Biochemist: What surface does this minibinder cover? Its target is a DUF1659 domain-containing protein from Lactobacillales.

The target sequence is: MDEAKKLHAETSERKVKYDVALDDGKTKTYTLSKINVNLSYEDMDFLVRKIAKLQDVGEVTAIYEVQMNMIH

The 89-residue starting binder is: NLELRKEIREIKKFIIISYVDLFKRYNIDVPDADKMINEVEEFSSEDILKVFDVLLKKYEGSKEKQKKIKEAREIVKSQLEFLEKLKNQ

In silico complex, binder last:
């Protein structure tokens, strides 16, 4: 039984962050917490850009997937 | 599909927070915003969109506020339709 010798990763946290370029040249970063692995990158892009348009504070310049994996 | 429902709930919260914050900047008061955010699973897509009809009536005397409410309504409607498609995958 080799289960004690195997390590694996389990996702403990996932979120989406996006940067918005403001009119003054600064960048503001927003976070969508608790996003599951089921969204495709195309779905994330659509969702983020629609939310940013609703926020109406600037243009999206970057979208990030941020993931914490616990190794045990 | 419990994880997907939790994800959709969090996305709906963020959508509501986003337009409440936008409307605050335009002096548009969203009634019971905190309740809607905290109890988002109790509100259907129809319930969320009905809020815009209430606001359109309340602010019928302001062309600027009317424009903002209508623009936000279309964006939120599109987002809710997108989320419904995700739920049915």
């Amino acid at each position: 039984m080799d289960e004690a010798k195997k390590l694996h990763a389990e996702t403990s946290e996932r979120k989406v962050k996006y940067d918005v370029a403001l009119d003054d040249g600064k960048t503001k970063t927003y976070t969508l917490s608790k996003i599951n692995v089921n969204l495709s990158y195309e779905d994330m892009d659509f969702l983020v850009r629609k939310i940013a348009k609703l926020q109406d504070v600037g243009e999206v310049t970057a979208i990030y997937e941020v993931q914490m994996n616990m190794i045990h | 599909n419990l994880e997907l429902r939790k994800e959709i709930r969090e996305i709906k919260k963020f959508i509501i927070i986003s337009y409440v914050d936008l409307f605050k900047r335009y002096n548009i008061d969203v009634p019971d915003a905190d309740k809607m955010i905290n109890e988002v699973e109790e509100f259907s897509s129809e319930d969320i969109l009905k809020v815009f009809d209430v606001l359109l009536k309340k602010y019928e005397g302001s062309k600027e506020k009317q424009k903002k409410i209508k623009e936000a309504r279309e964006i939120v409607k599109s987002q809710l339709e997108f989320l419904e498609k995700l739920k049915n995958q």

Structural biologist: Binder helices 1 and 4 cover a hydrophobic patch that includes the target's Leu32 on a strand, Ile35 and Leu39 in a loop, and Phe46, Leu47, Ile51 and Leu54 on a helix. Charged target residues such as Lys34, Lys50 and Asp56 lie alongside. All structures and effects here come from comparing predicted interfaces, not from measurements. Each trial edits the best design so far, the incumbent, and is judged against it.

Biochemist: What does Ser78Glu do? The binder's serine, on helix 4, only grazes target Phe46 and Lys50.

Structural biologist: The modelled interface improves greatly, and this variant becomes the incumbent. Glutamate lies against both residues and forms a salt bridge with Lys50. Its extra reach and negative charge probably suit a lysine that serine leaves largely unengaged.

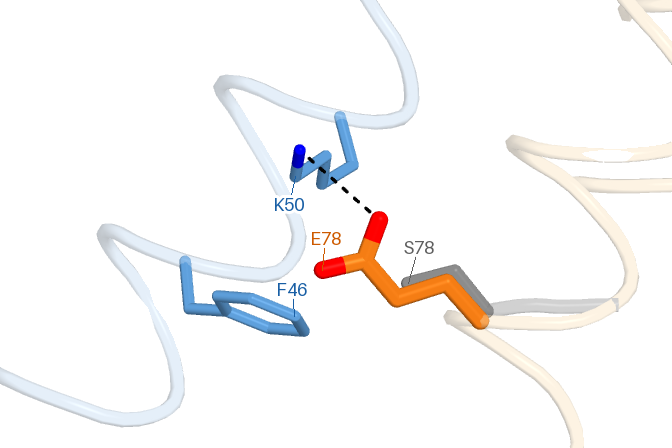
Ser78Glu is shown with the old side chain in gray, the new one in orange, and target Phe46 and Lys50 in blue. Throughout, dashed lines are the polar contacts of just the one model drawn; the text follows the consensus of the predictions, so the two can differ.

Biochemist: And Glu10Asp+Phe82Tyr? Glu10 on helix 1 touches target Lys34, while Phe82 on helix 4 rests against target Asp43, Phe46 and Leu47.

Structural biologist: The pair is predicted to be severely damaging and is dropped. No reliable arrangement of the complex emerges, so there are no new contacts to interpret. Burying tyrosine's hydroxyl could be costly, but either edit might be responsible.

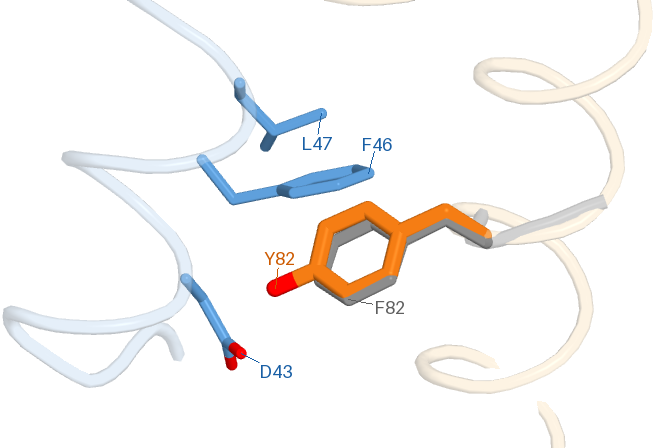
Phe82Tyr is overlaid on the earlier design's pose beside target Asp43, Phe46 and Leu47.

Biochemist: Gln79 on helix 4 contacts target Lys50. How does Gln79Leu fare?

Structural biologist: It is predicted to be highly advantageous and is carried forward. Leucine keeps the Lys50 contact and adds target Ile51, plausibly because a nonpolar side chain fits this patch better than an amide. The gain comes despite lost contacts elsewhere, with target Lys34, Tyr18 and, from binder Glu78, Phe46.

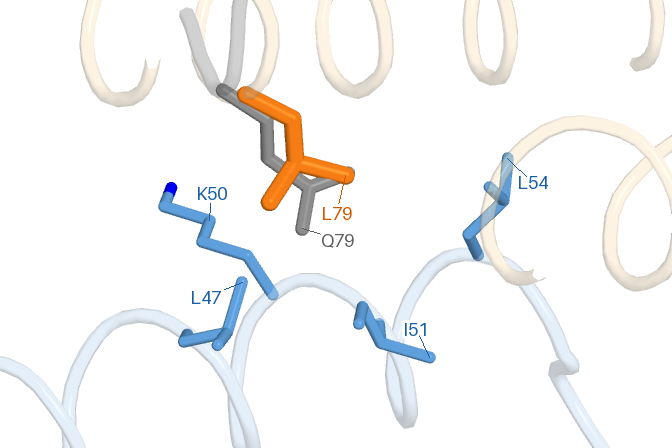
Gln79Leu appears with target Leu47, Lys50, Ile51 and Leu54.

Biochemist: What about Lys68Arg, where the helix 4 lysine forms a salt bridge with target Asp56?

Structural biologist: The modelled interface is about as good as before, so the incumbent stays. Arginine retains the positive charge but finds no consistent partner, which suggests that this bridge contributes little.

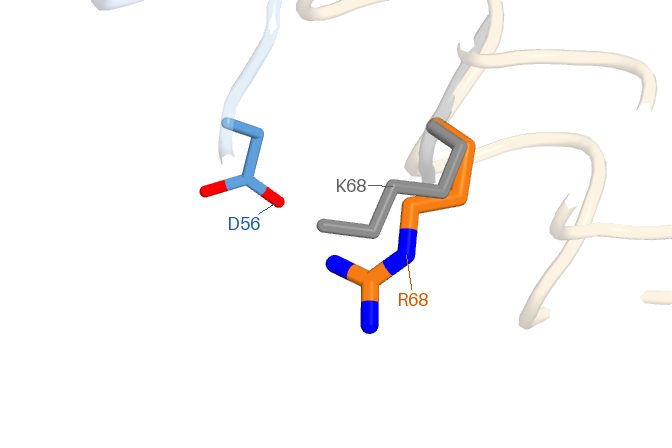
Lys68Arg is drawn with target Asp56.

Biochemist: Leu79Phe+Leu86Ile changes two helix 4 leucines, the first touching target Lys50 and Ile51, the second target Leu39. What happens?

Structural biologist: The modelled interface deteriorates sharply, and both leucines stay. Phe79 keeps its neighbors and adds target Leu47, Ile86 still meets Leu39, and binder Glu78 settles against Lys50. Those contacts don't explain the loss. The ring may be too bulky, or isoleucine's branching near the backbone may suit the helix poorly, but the trial cannot separate them.

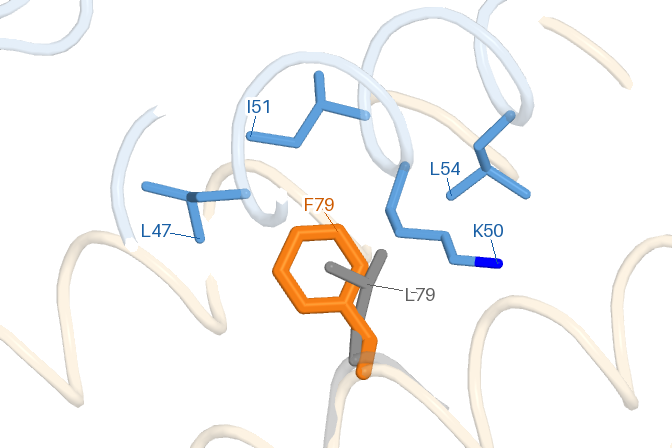
Leu79Phe is shown among target Leu47, Lys50, Ile51 and Leu54.

Biochemist: Glu78Asp shortens the side chain that pairs with target Lys50. What is the effect?

Structural biologist: It is predicted to be tolerated, with no real gain, so glutamate remains. Aspartate keeps the salt bridge and lies against the lysine. Charge seems to matter more here than exact length.

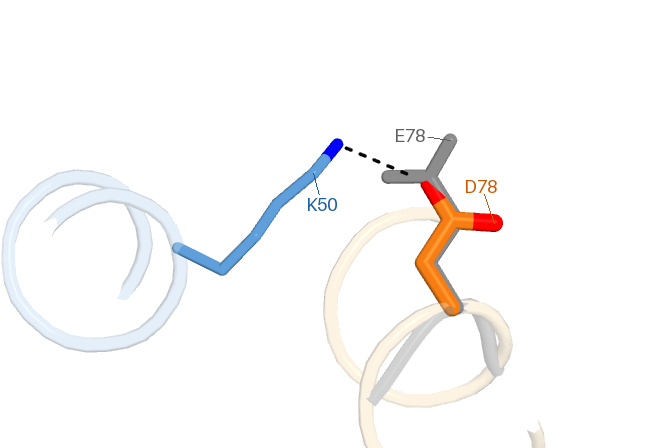
Glu78Asp appears beside target Lys50.

Biochemist: How about Phe82Asp+Leu86His? The phenylalanine covers target Asp43, Phe46 and Leu47, and the leucine meets target Leu39.

Structural biologist: Together they are predicted to be damaging, and neither is kept. Asp82 touches only Phe46, while His86 still reaches Leu39. Binder Leu4 also loses target Val37, and binder Ile75 loses target Lys50. A carboxylate near Asp43 may be unfavorable, as may a more polar neighbor for Leu39.

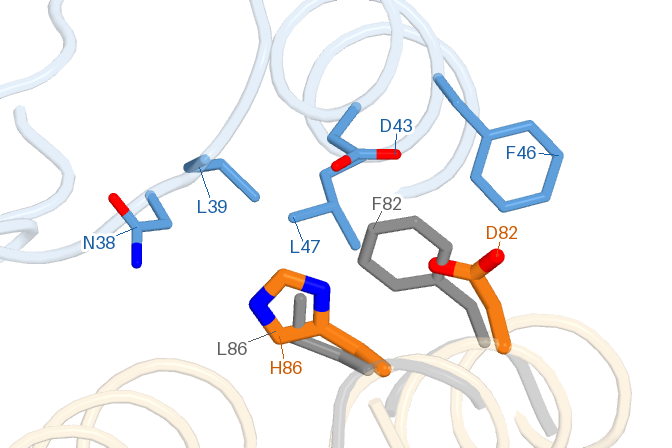
Phe82Asp+Leu86His is drawn with target Leu39, Asp43, Phe46 and Leu47.

Biochemist: On helix 1, Phe14 contacts target Leu32 and Ile51, and Ser18 contacts target Leu54. What comes of Phe14Lys+Ser18Thr?

Structural biologist: The modelled interface holds level, leaving the incumbent in place. Lys14 retains Leu32, but both it and binder Ile15 are out of contact with Ile51. Thr18 touches Leu54 and adds target Gln55. Lysine's hydrocarbon stem may partly replace the ring, or threonine may offset a loss.

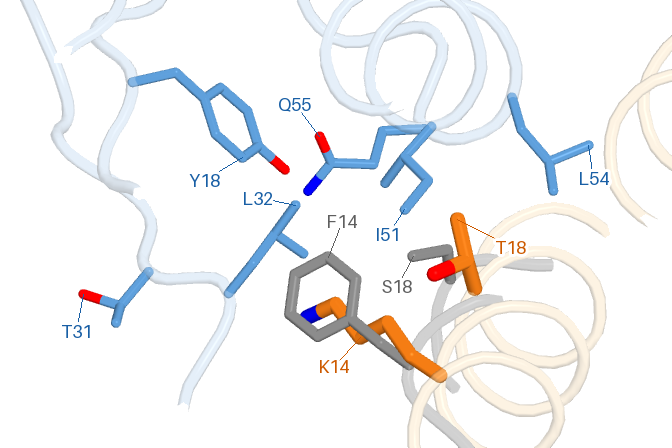
Phe14Lys+Ser18Thr is shown with target Tyr18, Leu32, Ile51, Leu54 and Gln55.

Biochemist: And Glu7Ala+Glu10Arg, also on helix 1? Glu7 lies along target Ile35, Asn36 and Val37, hydrogen bonding to the backbone of the latter two. Glu10 now has no consistent partner.

Structural biologist: This pair is predicted to be advantageous and joins the incumbent. Ala7 gives up the hydrogen bonds but still touches Ile35 and Val37. Arg10 rests against target Lys34 and hydrogen bonds to its backbone. Arginine offers a long-reaching donor, and alanine may suit the loop's nonpolar side chains, though neither edit can take the credit alone.

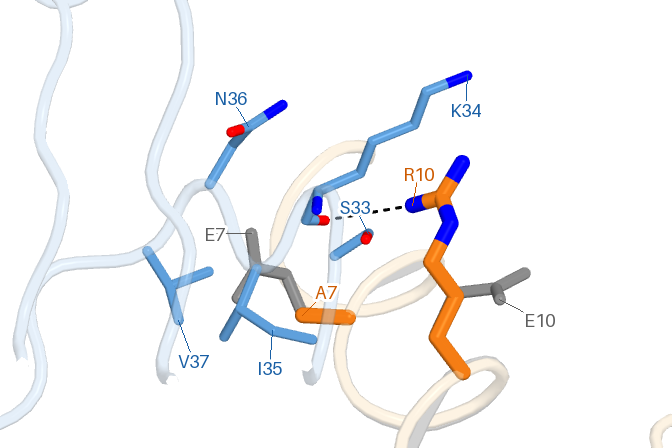
Glu7Ala+Glu10Arg appears along the target loop from Ser33 to Val37.

Biochemist: With that alanine against target Ile35 and Val37, what does Ala7Val do?

Structural biologist: It is predicted to be tolerated without benefit, so alanine stays. Valine keeps both contacts, and it and binder Glu3 now reach target Asn36. There is apparently room for a slightly larger group, but little reward for filling it.

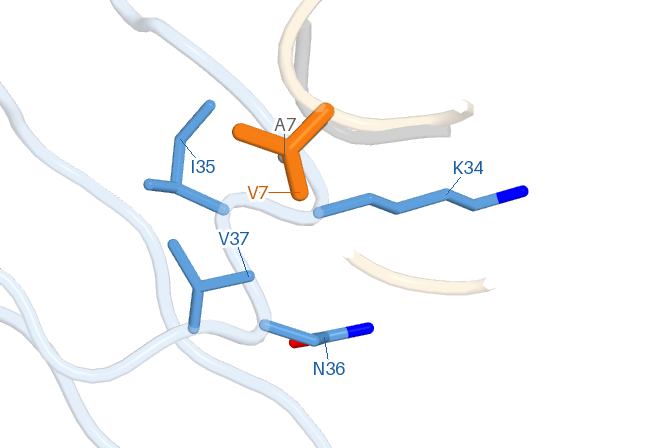
Ala7Val is drawn beside target Lys34, Ile35, Asn36 and Val37.

Biochemist: What of Leu4Phe+Tyr19Glu? These helix 1 residues touch target Val37 and Leu54, respectively.

Structural biologist: The modelled interface neither improves nor deteriorates, and the incumbent stands. Each new side chain keeps its predecessor's partner, so these contacts may depend little on side-chain type.

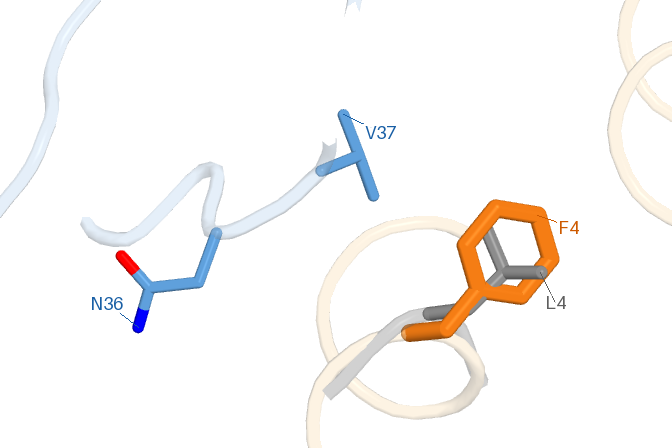
Leu4Phe is shown near target Asn36 and Val37.

Biochemist: Ile15 on helix 1 meets target Ile51, and Ile75 on helix 4 meets target Lys50, Lys53 and Leu54. How does Ile15Ala+Ile75Glu turn out?

Structural biologist: Predicted to be tolerated but no better, it is set aside. Ala15 merely brushes Leu54, while Glu75 keeps Lys53 and Leu54 and forms a salt bridge with Lys50. Elsewhere in the binder, Leu22 gains target Asp56 and Glu78 leans on Lys50, but Leu79 loses its contacts and Arg10 its hydrogen bond. The new charge pairing may balance the lost packing.

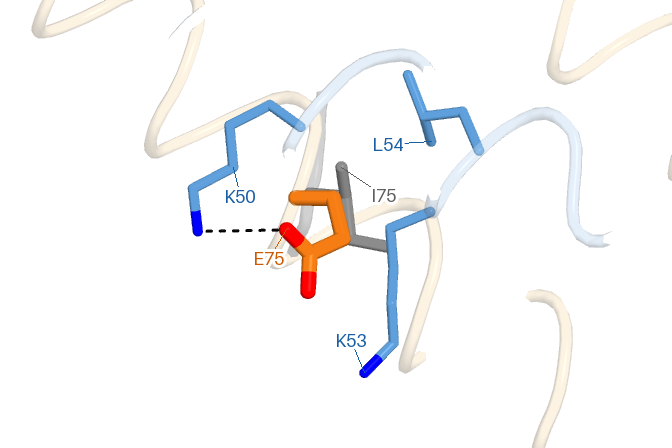
Ile75Glu appears with target Lys50, Lys53 and Leu54.

Biochemist: And Ala7Leu+Arg25Lys? Ala7 touches target Ile35 and Val37, and Arg25, farther along helix 1, hydrogen bonds to the backbone of target Gln55 and Asp56.

Structural biologist: The modelled interface deteriorates, so both edits are discarded. Leu7 keeps alanine's partners, but Lys25 loses the hydrogen bonds and only skims target Gln55 and Val57. Binder Ile11, Phe14 and Ile15 lose target Ile35, Tyr30 and Ile51, respectively, although binder Leu22 gains Asp56. Leucine's bulk may shift the helix, or lysine may fail to anchor it as arginine's broad guanidinium group could.

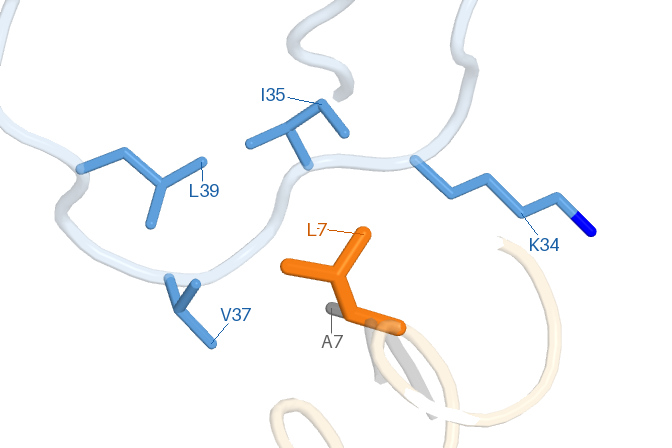
Ala7Leu is drawn with target Lys34, Ile35, Val37 and Leu39.

Biochemist: Tyr26 on helix 1 makes only glancing contact with target Asp56. What follows from Tyr26Phe?

Structural biologist: The edit is predicted to be neutral and is not adopted. Phenylalanine makes no lasting contact with the target, and the missing hydroxyl probably matters little at this edge.

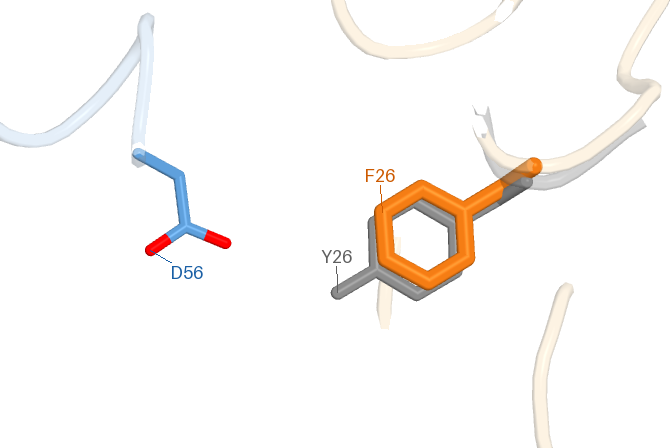
Tyr26Phe is shown with target Asp56.

Biochemist: What about Leu4Met+Phe82Asn? Leu4 sits against target Val37, and Phe82 against target Asp43, Phe46 and Leu47.

Structural biologist: The combination is predicted to be tolerated, though it doesn't displace the incumbent. Met4 keeps Val37, and Asn82 retains only Phe46. Binder Phe14, Leu79 and Leu86 pick up target Tyr18, Leu47 and Asp43, respectively, while Arg10 loses its hydrogen bond. Neighbors may compensate for the ring, so its removal alone is an unconvincing explanation for the Phe82Asp+Leu86His result.

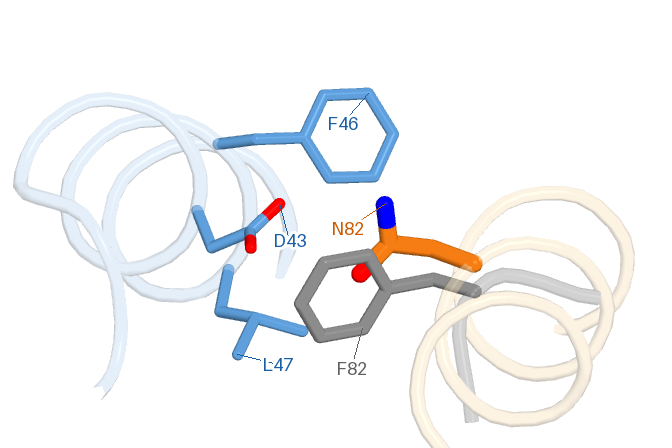
Phe82Asn appears beside target Asp43, Phe46 and Leu47.

Biochemist: How does Glu78Asp fare now that the incumbent carries Ala7 and Arg10? Glu78 still pairs with target Lys50.

Structural biologist: Again the modelled interface is essentially level, and glutamate is retained. Aspartate contacts the lysine and preserves the salt bridge, supporting the idea that either acid serves.

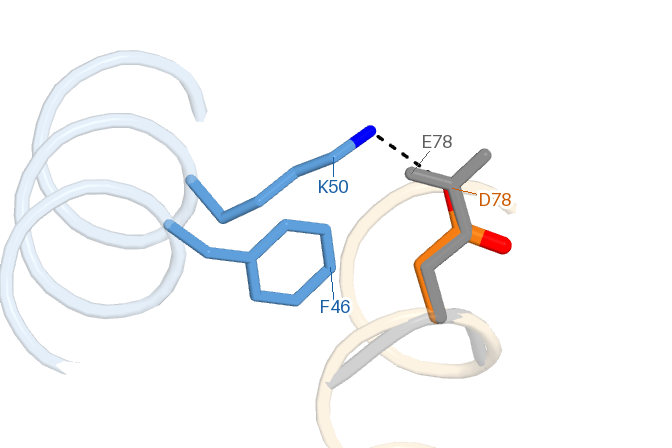
Glu78Asp is drawn with target Phe46 and Lys50.

Biochemist: And Glu3Asn+Arg73Lys? Glu3 on helix 1 scarcely reaches target Asn36 and Val37, and Arg73 on helix 4 has no regular target partner.

Structural biologist: These edits are predicted to be tolerated, with the incumbent unchanged. Asn3 settles against Asn36, Lys73 remains unengaged, and binder Arg10 loses its hydrogen bond. Both edited positions seem peripheral, and that bond looks dispensable.

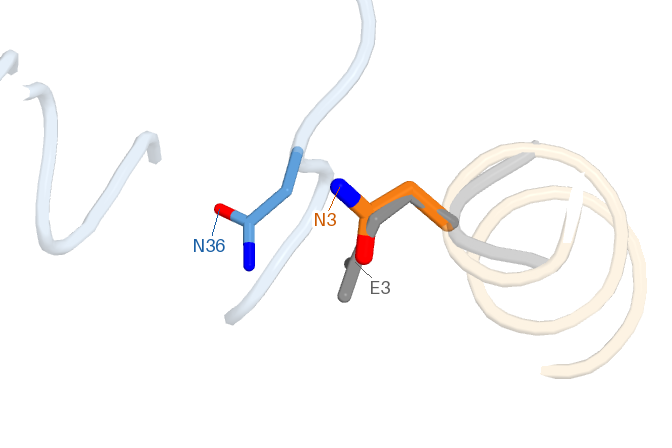
Glu3Asn is shown beside target Asn36.

Biochemist: Which design comes out best overall?

Structural biologist: The one carrying Glu7Ala+Glu10Arg+Ser78Glu+Gln79Leu. Its interface is confidently modelled and predicted to be far better than the starting one.

Its sequence is: NLELRKAIRRIKKFIIISYVDLFKRYNIDVPDADKMINEVEEFSSEDILKVFDVLLKKYEGSKEKQKKIKEAREIVKELLEFLEKLKNQ

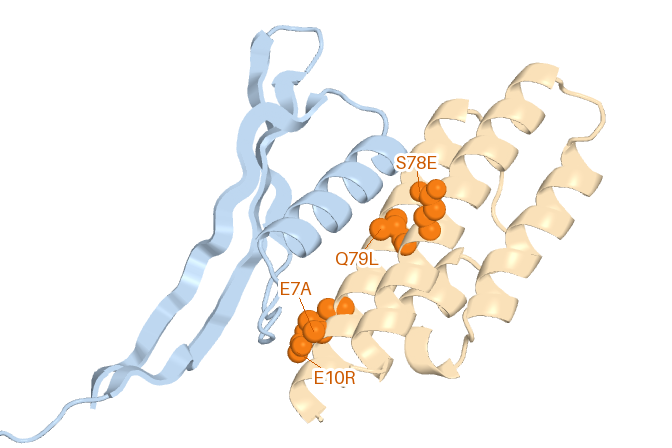
The whole final complex shows the target in pale blue and the binder in pale orange, with side chains that differ from the start as orange spheres.

Biochemist: So what does this target want from a binder?

Structural biologist: The predictions most clearly favor an acid at binder position 78, paired with target Lys50, and leucine at 79, against target Lys50 and Ile51. They also favor alanine at 7 together with arginine at 10 along the target's Lys34 to Val37 loop, with valine acceptable at 7.

Around these, binder Ile11, Phe14, Ile15, Ile75, Val76, Phe82 and Leu86 cover the hydrophobic patch, and Arg25 bonds to the target backbone. Ile11 and Val76 are untested, while positions 14, 15, 75 and 82 accept smaller or more polar residues in the combinations tried. Edits at 3, 4, 18, 19, 26, 68 and 73 make little apparent difference.

The predictions disfavor Glu10Asp+Phe82Tyr and Leu79Phe+Leu86Ile most strongly, followed by Phe82Asp+Leu86His and Ala7Leu+Arg25Lys. Because these are pairs, the cautions are inferences: keep Leu86 and Arg25, avoid an acid at 82, and be wary of leucine at 7 or added bulk at 79 and 82. Extra contacts alone do not reliably improve the modelled interface.